What a minibinder needs to bind a PIN domain protein

The target is a PIN domain-containing protein from Euryarchaeota: MKVYLDVCCLCRPFDESLDNRIFLEAEAVLAILAKCRDRWELVISEVISHELNAINSIDKREKTLSFLSLAREHVTLTPDIIRLAESFWYNGVDTYDSLHYACALSTGASFVTVDDSLIKKIMTLPGDQIYTAYNPVPWFMEHDHE

The starting design is a 70-residue minibinder: MTLKEILREAKKMRKTKSVQEVKEWAFEKAKDKDSQSWIILFQFLDVLENAPPDDDEALEEFIKENVENQ

This is the structural model for those sequences.
Amino acid sequence: MKVYLDVCCLCRPFDESLDNRIFLEAEAVLAILAKCRDRWELVISEVISHELNAINSIDKREKTLSFLSLAREHVTLTPDIIRLAESFWYNGVDTYDSLHYACALSTGASFVTVDDSLIKKIMTLPGDQIYTAYNPVPWFMEHDHE
Amino acid sequence: MTLKEILREAKKMRKTKSVQEVKEWAFEKAKDKDSQSWIILFQFLDVLENAPPDDDEALEEFIKENVENQ
């Protein structure tokens, strides 16, 4: 089982909030990462590293970067990945999100994000291919026994 | 061409060329660049698409912050 978590998802455990949804998402992210120590494969990319290194808070940056040591696959950008990301960008997916999703697709990883707007955009992308993205809570619940 | 040269030429080209034409040219020129260069190029082209064709202040600021201030 391969999983690609975007940066907002990886940072969720360090987001301070009383919101029950944010708490459940943080718990789901931590549980996914715990599974990635053994049975699941965490996929990261140069895009994740680039975005994380731009975080101003040293504490948040270092804590989130420590999760990357669990990764078993590290995606480097290729011309094919870039052209795929360009197509998503033309359809309204923001710069980083387009690159993240293209990297995830290139490895066959499930794309997991806490951004509902991004999930909706991905699910409505045009073309012959069916595009999917997941929130960490339902994705973990569906795959927890795998 | 260096990444800096690609970005500066793309900025110049945008004054007379469409966003699509600039993107196609830039992608061809950058095909042998490293991944960090591609990420920076993608961010630059997003700024370029959102700026008016004759207003290059945002593009110049991007180049200074992301390529020249290394």

The binder sits mainly on its third helix. There, Ser35 hydrogen-bonds to target Glu46, Gln43 to target Tyr96, and Trp38, Ile39, Phe42 and Leu45 cover a largely nonpolar strip running from target Leu77 to Trp89. From the second helix, Gln20, Lys23 and Phe27 meet target Tyr90, Trp89 and Glu86. Every structure and effect here comes from computer prediction, not measurement. Substitutions are always in the binder, and each step is compared with the parent sequence, the best design so far.

1. Phe27 rests on target Glu86, Asp46 grazes target Trp89 and Thr95, and Asn50 has no steady partner. Does F27H/D46R/N50Q disrupt association? No, predicted association is greatly promoted, and this becomes the parent sequence. Arg46 forms a salt bridge with Glu86 and lies against Trp89 and Thr95, while His27 hardly reaches the target. Binder Gln50 and Glu49 replace Lys23 and Leu45 on Trp89. A positive charge plausibly suits Glu86 better than a negative one, though the three substitutions share the credit.

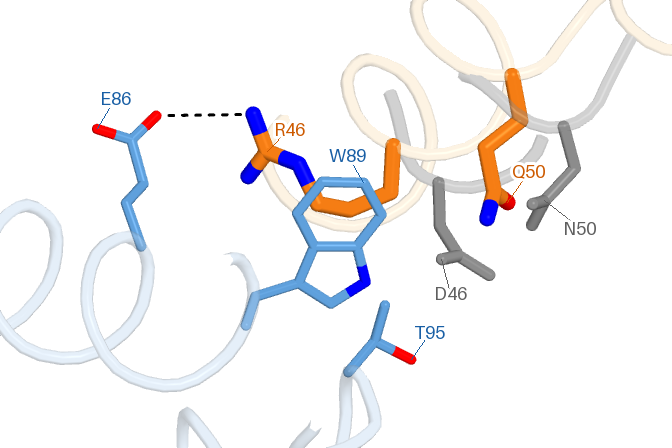
D46R and N50Q near target Glu86, Trp89 and Thr95, with old side chains gray, new ones orange and target residues blue. The close-ups each come from a single predicted structure, whose polar contacts are dashed; the discussion ignores those that don't recur across predictions.

2. Ser35 touches target Glu46 and hydrogen-bonds to the backbone of target Leu77; Gln43 still bonds to Tyr96. Would S35Y/Q43E make the binder better? Probably not; it looks far worse, with no reliable placement on the target. Tyrosine may be too bulky for serine's niche, although the new negative charge could also contribute.

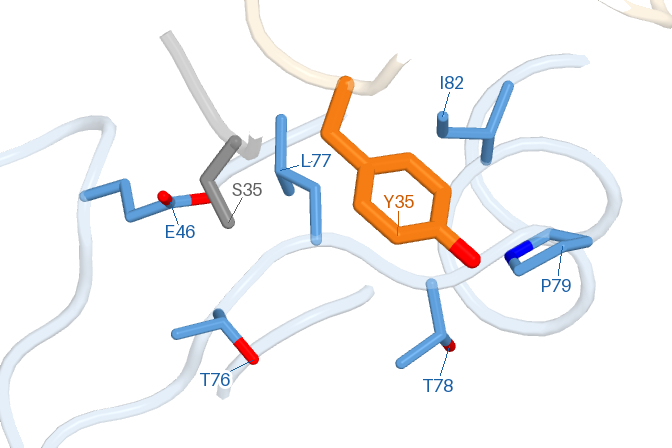
S35Y beside target Glu46, Leu77 and Pro79.

3. In what direction, if any, would Q43F, which gives up the hydrogen bond to target Tyr96, move binding? Upward, by prediction, and it is carried forward. Phe43 lies against target Thr95 and Tyr96, suggesting that covering this surface with a ring is worth more than the polar contact.

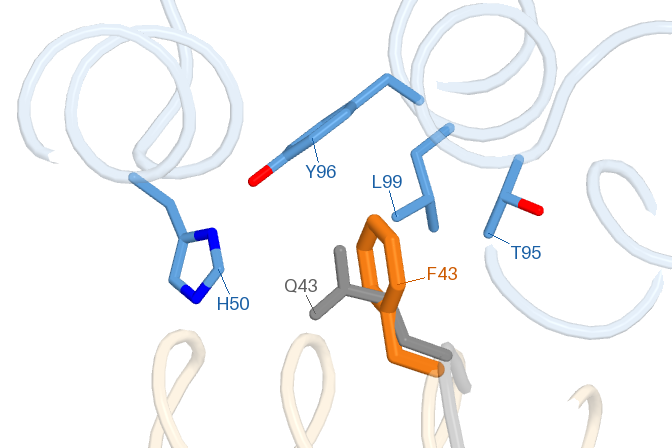
Q43F beside target Thr95 and Tyr96.

4. Ile39 nestles among target Glu46, Val47, His50 and Leu77, and binder Arg46 pairs with target Glu86. Would I39T/R46H likely compromise the binder's hold? Yes, severely; no convincing complex is predicted. Threonine offers less nonpolar surface, and histidine is shorter than arginine and mostly uncharged, so either could be responsible.

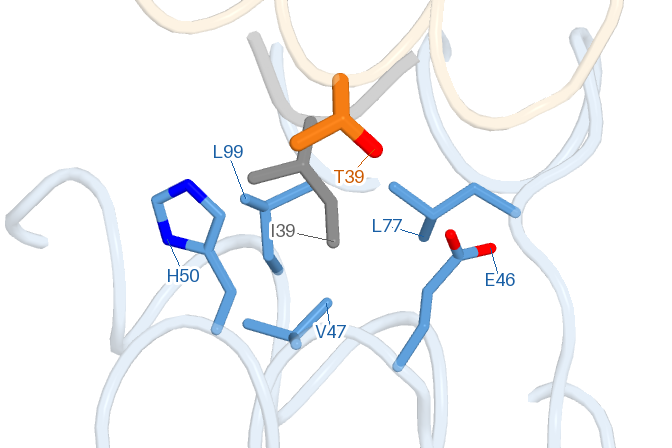
I39T among target Glu46, Val47, His50 and Leu77.

5. Trp38 leans on target Leu77 and Ile82, while Phe42 fills a pocket of target Ile82, Ala85, Glu86, Thr95 and Leu99. What does W38L/F42Y do to binding? It enhances predicted binding, giving a new parent sequence. Leu38 adds target Thr78 to its neighbors, and Tyr42 keeps the same pocket partners. The pocket evidently has room for a hydroxyl, but these similar contacts do little to explain the gain.

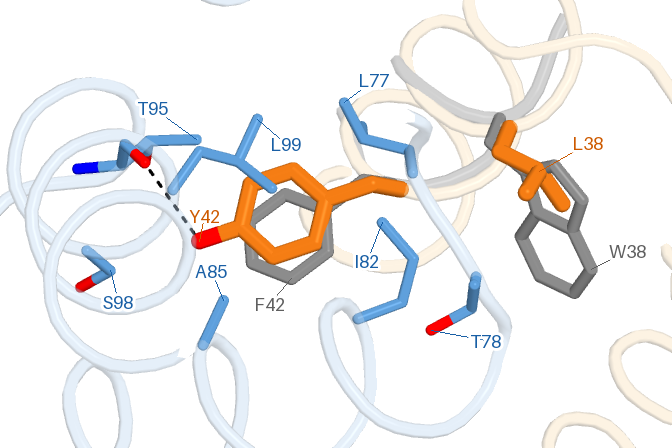
W38L and F42Y near target Leu77, Thr78, Ile82 and Thr95.

6. Lys23 now forms a salt bridge with target Glu86 and a hydrogen bond with target Tyr90, and Tyr42 occupies the pocket. How would you describe the impact of K23M/Y42K on binding? Strongly negative, most likely, as the binder finds no dependable position. Methionine cannot make the salt bridge, and lysine would bring charge into a mostly nonpolar hollow.

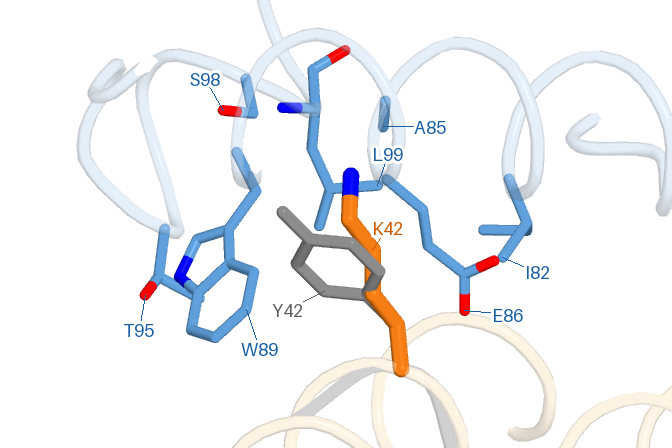
Y42K, laid onto the parent's pose, among target Ile82, Ala85, Thr95 and Leu99.

7. Does I39K, replacing the side chain against target Val47, His50 and Leu77, disrupt association? Yes, predicted association is badly disrupted, leaving no trustworthy arrangement. This substitution stands alone, so position 39 itself matters. Even with target Glu46 nearby, lysine is probably a poor exchange for compact nonpolar packing.

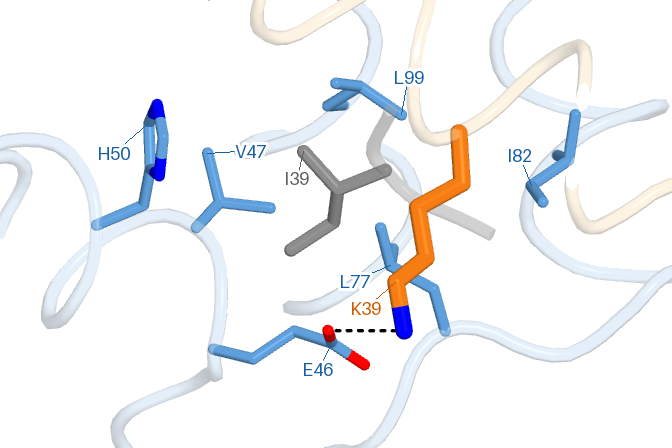
I39K among target Glu46, Val47, His50 and Leu77.

8. His27 hydrogen-bonds to target Glu86, and Leu38 touches target Leu77, Thr78 and Ile82. Would H27F/L38W, restoring both starting residues, make the binder better? Probably, yes, and it becomes the parent sequence. Both rings contact target Pro79 and Ile82, Phe27 also meets target Arg83, and binder Glu24 gains a salt bridge to Arg83. The rings may work together to cover this patch. Since both earlier swaps are undone with a gain, they may simply have accompanied more useful substitutions.

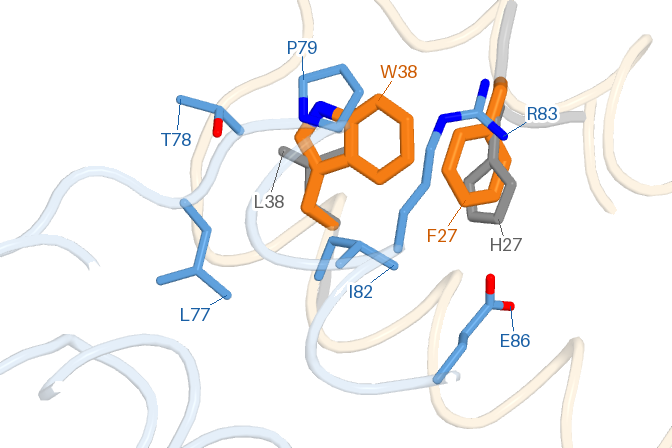
H27F and L38W near target Pro79, Ile82 and Arg83.

9. With Phe27 seated on target Pro79, Ile82 and Arg83, which way, if any, would F27L move binding? Sharply downward, in the prediction. Leu27 only brushes Ile82 and Arg83, and binder Tyr42 shifts its hydrogen bond from the backbone of target Thr95 to Ser98 and the Ala85 backbone. Being nonpolar seems insufficient here; leucine lacks the ring's reach and flat face.

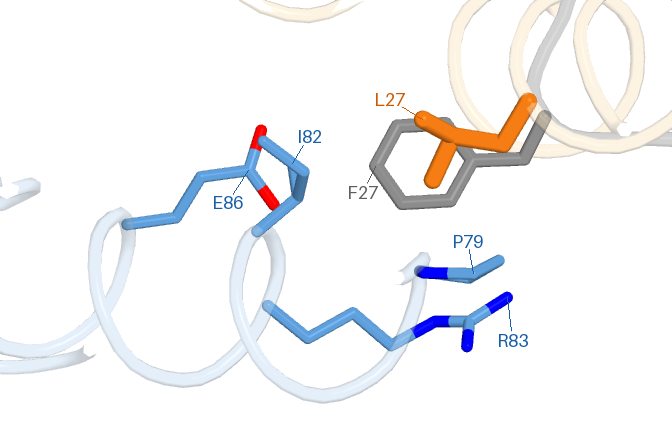
F27L beside target Pro79, Ile82 and Arg83.

10. Glu24 pairs with target Arg83, Phe27 covers the Pro79 patch, and Ile39 sits against target Val47 and Leu77. Would E24D/F27P/I39L likely compromise the hold? Yes, greatly; the modelled binder has no settled position. Proline removes the aromatic ring and may distort the second helix, but the shorter acid and reshaped side chain at 39 cannot be judged separately.

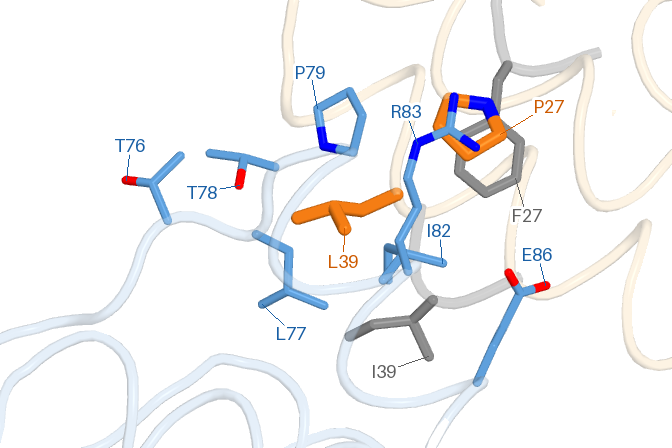
F27P and I39L, laid onto the parent's pose, near target Leu77, Pro79, Ile82 and Arg83.

11. Ser35 bonds to the backbone of target Leu77, and Gln36 uses its own backbone to bond to target Glu46. What does S35I/Q36H do to binding? It greatly impairs predicted binding, and no credible complex emerges. Histidine could still supply a backbone bond, so suspicion falls more on isoleucine, which adds bulk and lacks serine's hydroxyl.

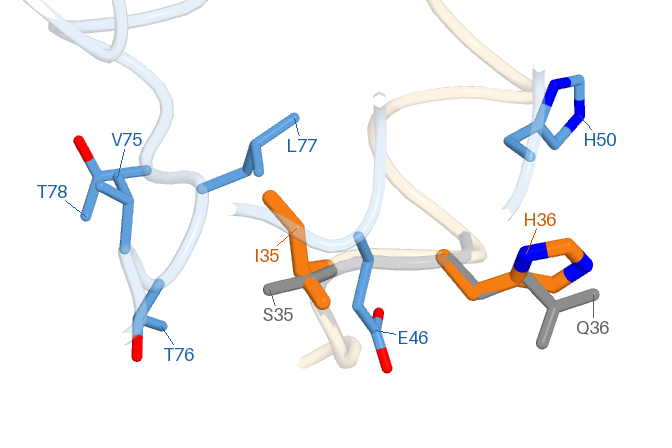
S35I and Q36H, laid onto the parent's pose, near target Glu46, His50 and Leu77.

12. Leu45 just grazes target Glu86, whereas Glu49 lies on target Trp89 and Tyr90 and hydrogen-bonds to the latter. How would you describe the impact of L45I/E49P? Very negative, most likely, with the binding position left uncertain. Proline is the likelier cause, since it forfeits that bond and can kink the main binding helix.

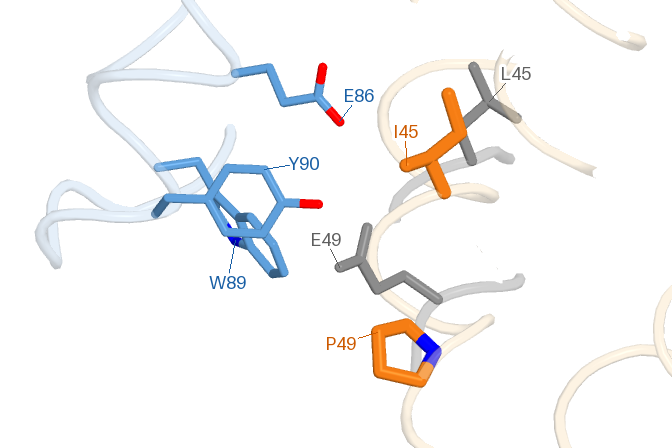
L45I and E49P near target Glu86, Trp89 and Tyr90.

13. Ile39 contacts target Val47, His50 and Leu77, while Arg46 spans target Glu86, Trp89 and Thr95. Does I39N/R46L disrupt association? Yes, heavily, according to a prediction that cannot place the binder with confidence. As in step 4, a polar residue at 39 arrives together with loss of the salt bridge at 46, and both may cost something.

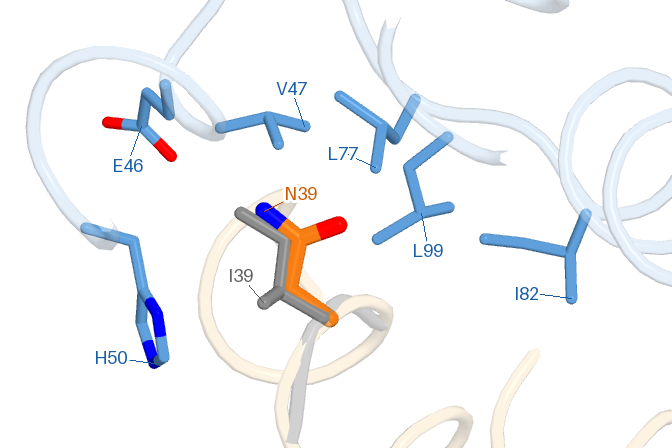
I39N, laid onto the parent's pose, among target Val47, His50 and Leu77.

14. Phe27 covers target Pro79, Ile82 and Arg83, and Phe43 covers target Thr95 and Tyr96. Would F27Y/F43W make the binder better? Probably not; it looks much worse. Trp43 keeps the same partners, but Tyr27 leaves Pro79 and Arg83 and hydrogen-bonds to target Glu86, as histidine did. Binder Glu24 loses its salt bridge. A polar group may draw the ring off its patch, though tryptophan's bulk could also matter.

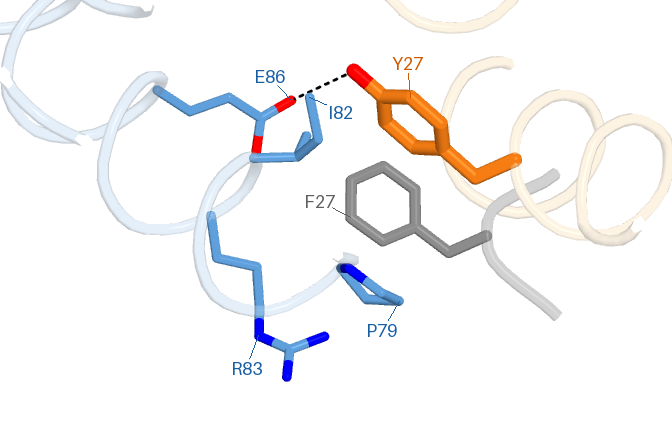
F27Y near target Pro79, Ile82, Arg83 and Glu86.

15. Tyr42 fills its pocket and bonds to the backbone of target Thr95, while Leu45 scarcely meets target Glu86. In what direction, if any, would Y42G/L45Y move binding? Far downward, as computed, with no well-defined complex. Glycine would empty the pocket and loosen the helix, and a ring one turn away apparently cannot compensate.

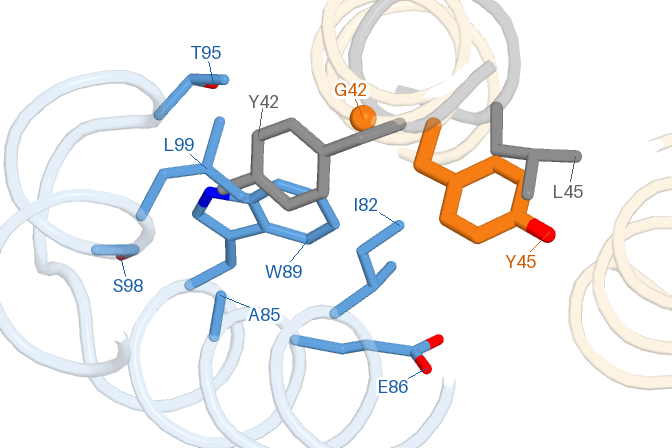
Y42G and L45Y near target Ile82, Glu86, Trp89 and Thr95.

16. Would F27K, exchanging the ring on target Pro79, Ile82 and Arg83 for lysine, likely compromise the hold? Yes, drastically; no reliable binding arrangement is predicted. Lysine could in principle pair with target Glu86, but it gives up the flat nonpolar face and may be repelled by Arg83.

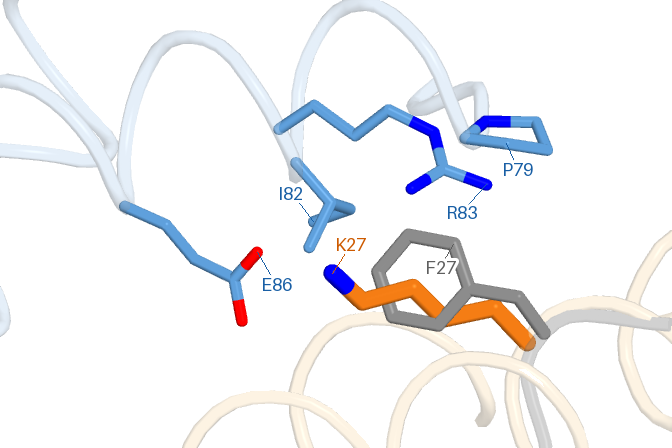
F27K, laid onto the parent's pose, near target Pro79, Ile82, Arg83 and Glu86.

The best design comes from step 8. It carries F42Y/Q43F/D46R/N50Q relative to the start and is predicted to bind far better, with a confidently modelled interface: MTLKEILREAKKMRKTKSVQEVKEWAFEKAKDKDSQSWIILYFFLRVLEQAPPDDDEALEEFIKENVENQ

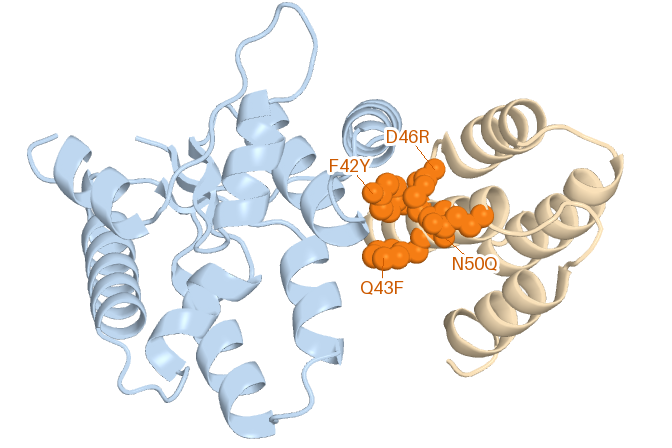
The final complex, with the target pale blue, the binder pale orange and side chains that differ from the start as orange spheres.

For this target, the predictions favor a nonpolar core along the binder's third helix: isoleucine at 39 against target Val47 and Leu77, an aromatic ring at 42, tyrosine in the best design, in the pocket by Ala85 and Leu99, and phenylalanine at 43 on Thr95 and Tyr96. Phenylalanine at 27, alongside tryptophan at 38, covers target Pro79 and Ile82. The single substitutions make the case clearest for 27, 39 and 43.

Around that core, the favored design keeps a small serine at 35 for the target's Leu77 backbone, positive residues at 23 and 46 for Glu86, glutamate at 24 for Arg83, and Glu49 and Gln50 against Trp89, although evidence for these comes only from combined substitutions. The predictions discourage charge at 27, 39 or 42, a smaller or more polar replacement for Phe27, bulk at 35, and proline or glycine in the binding helices.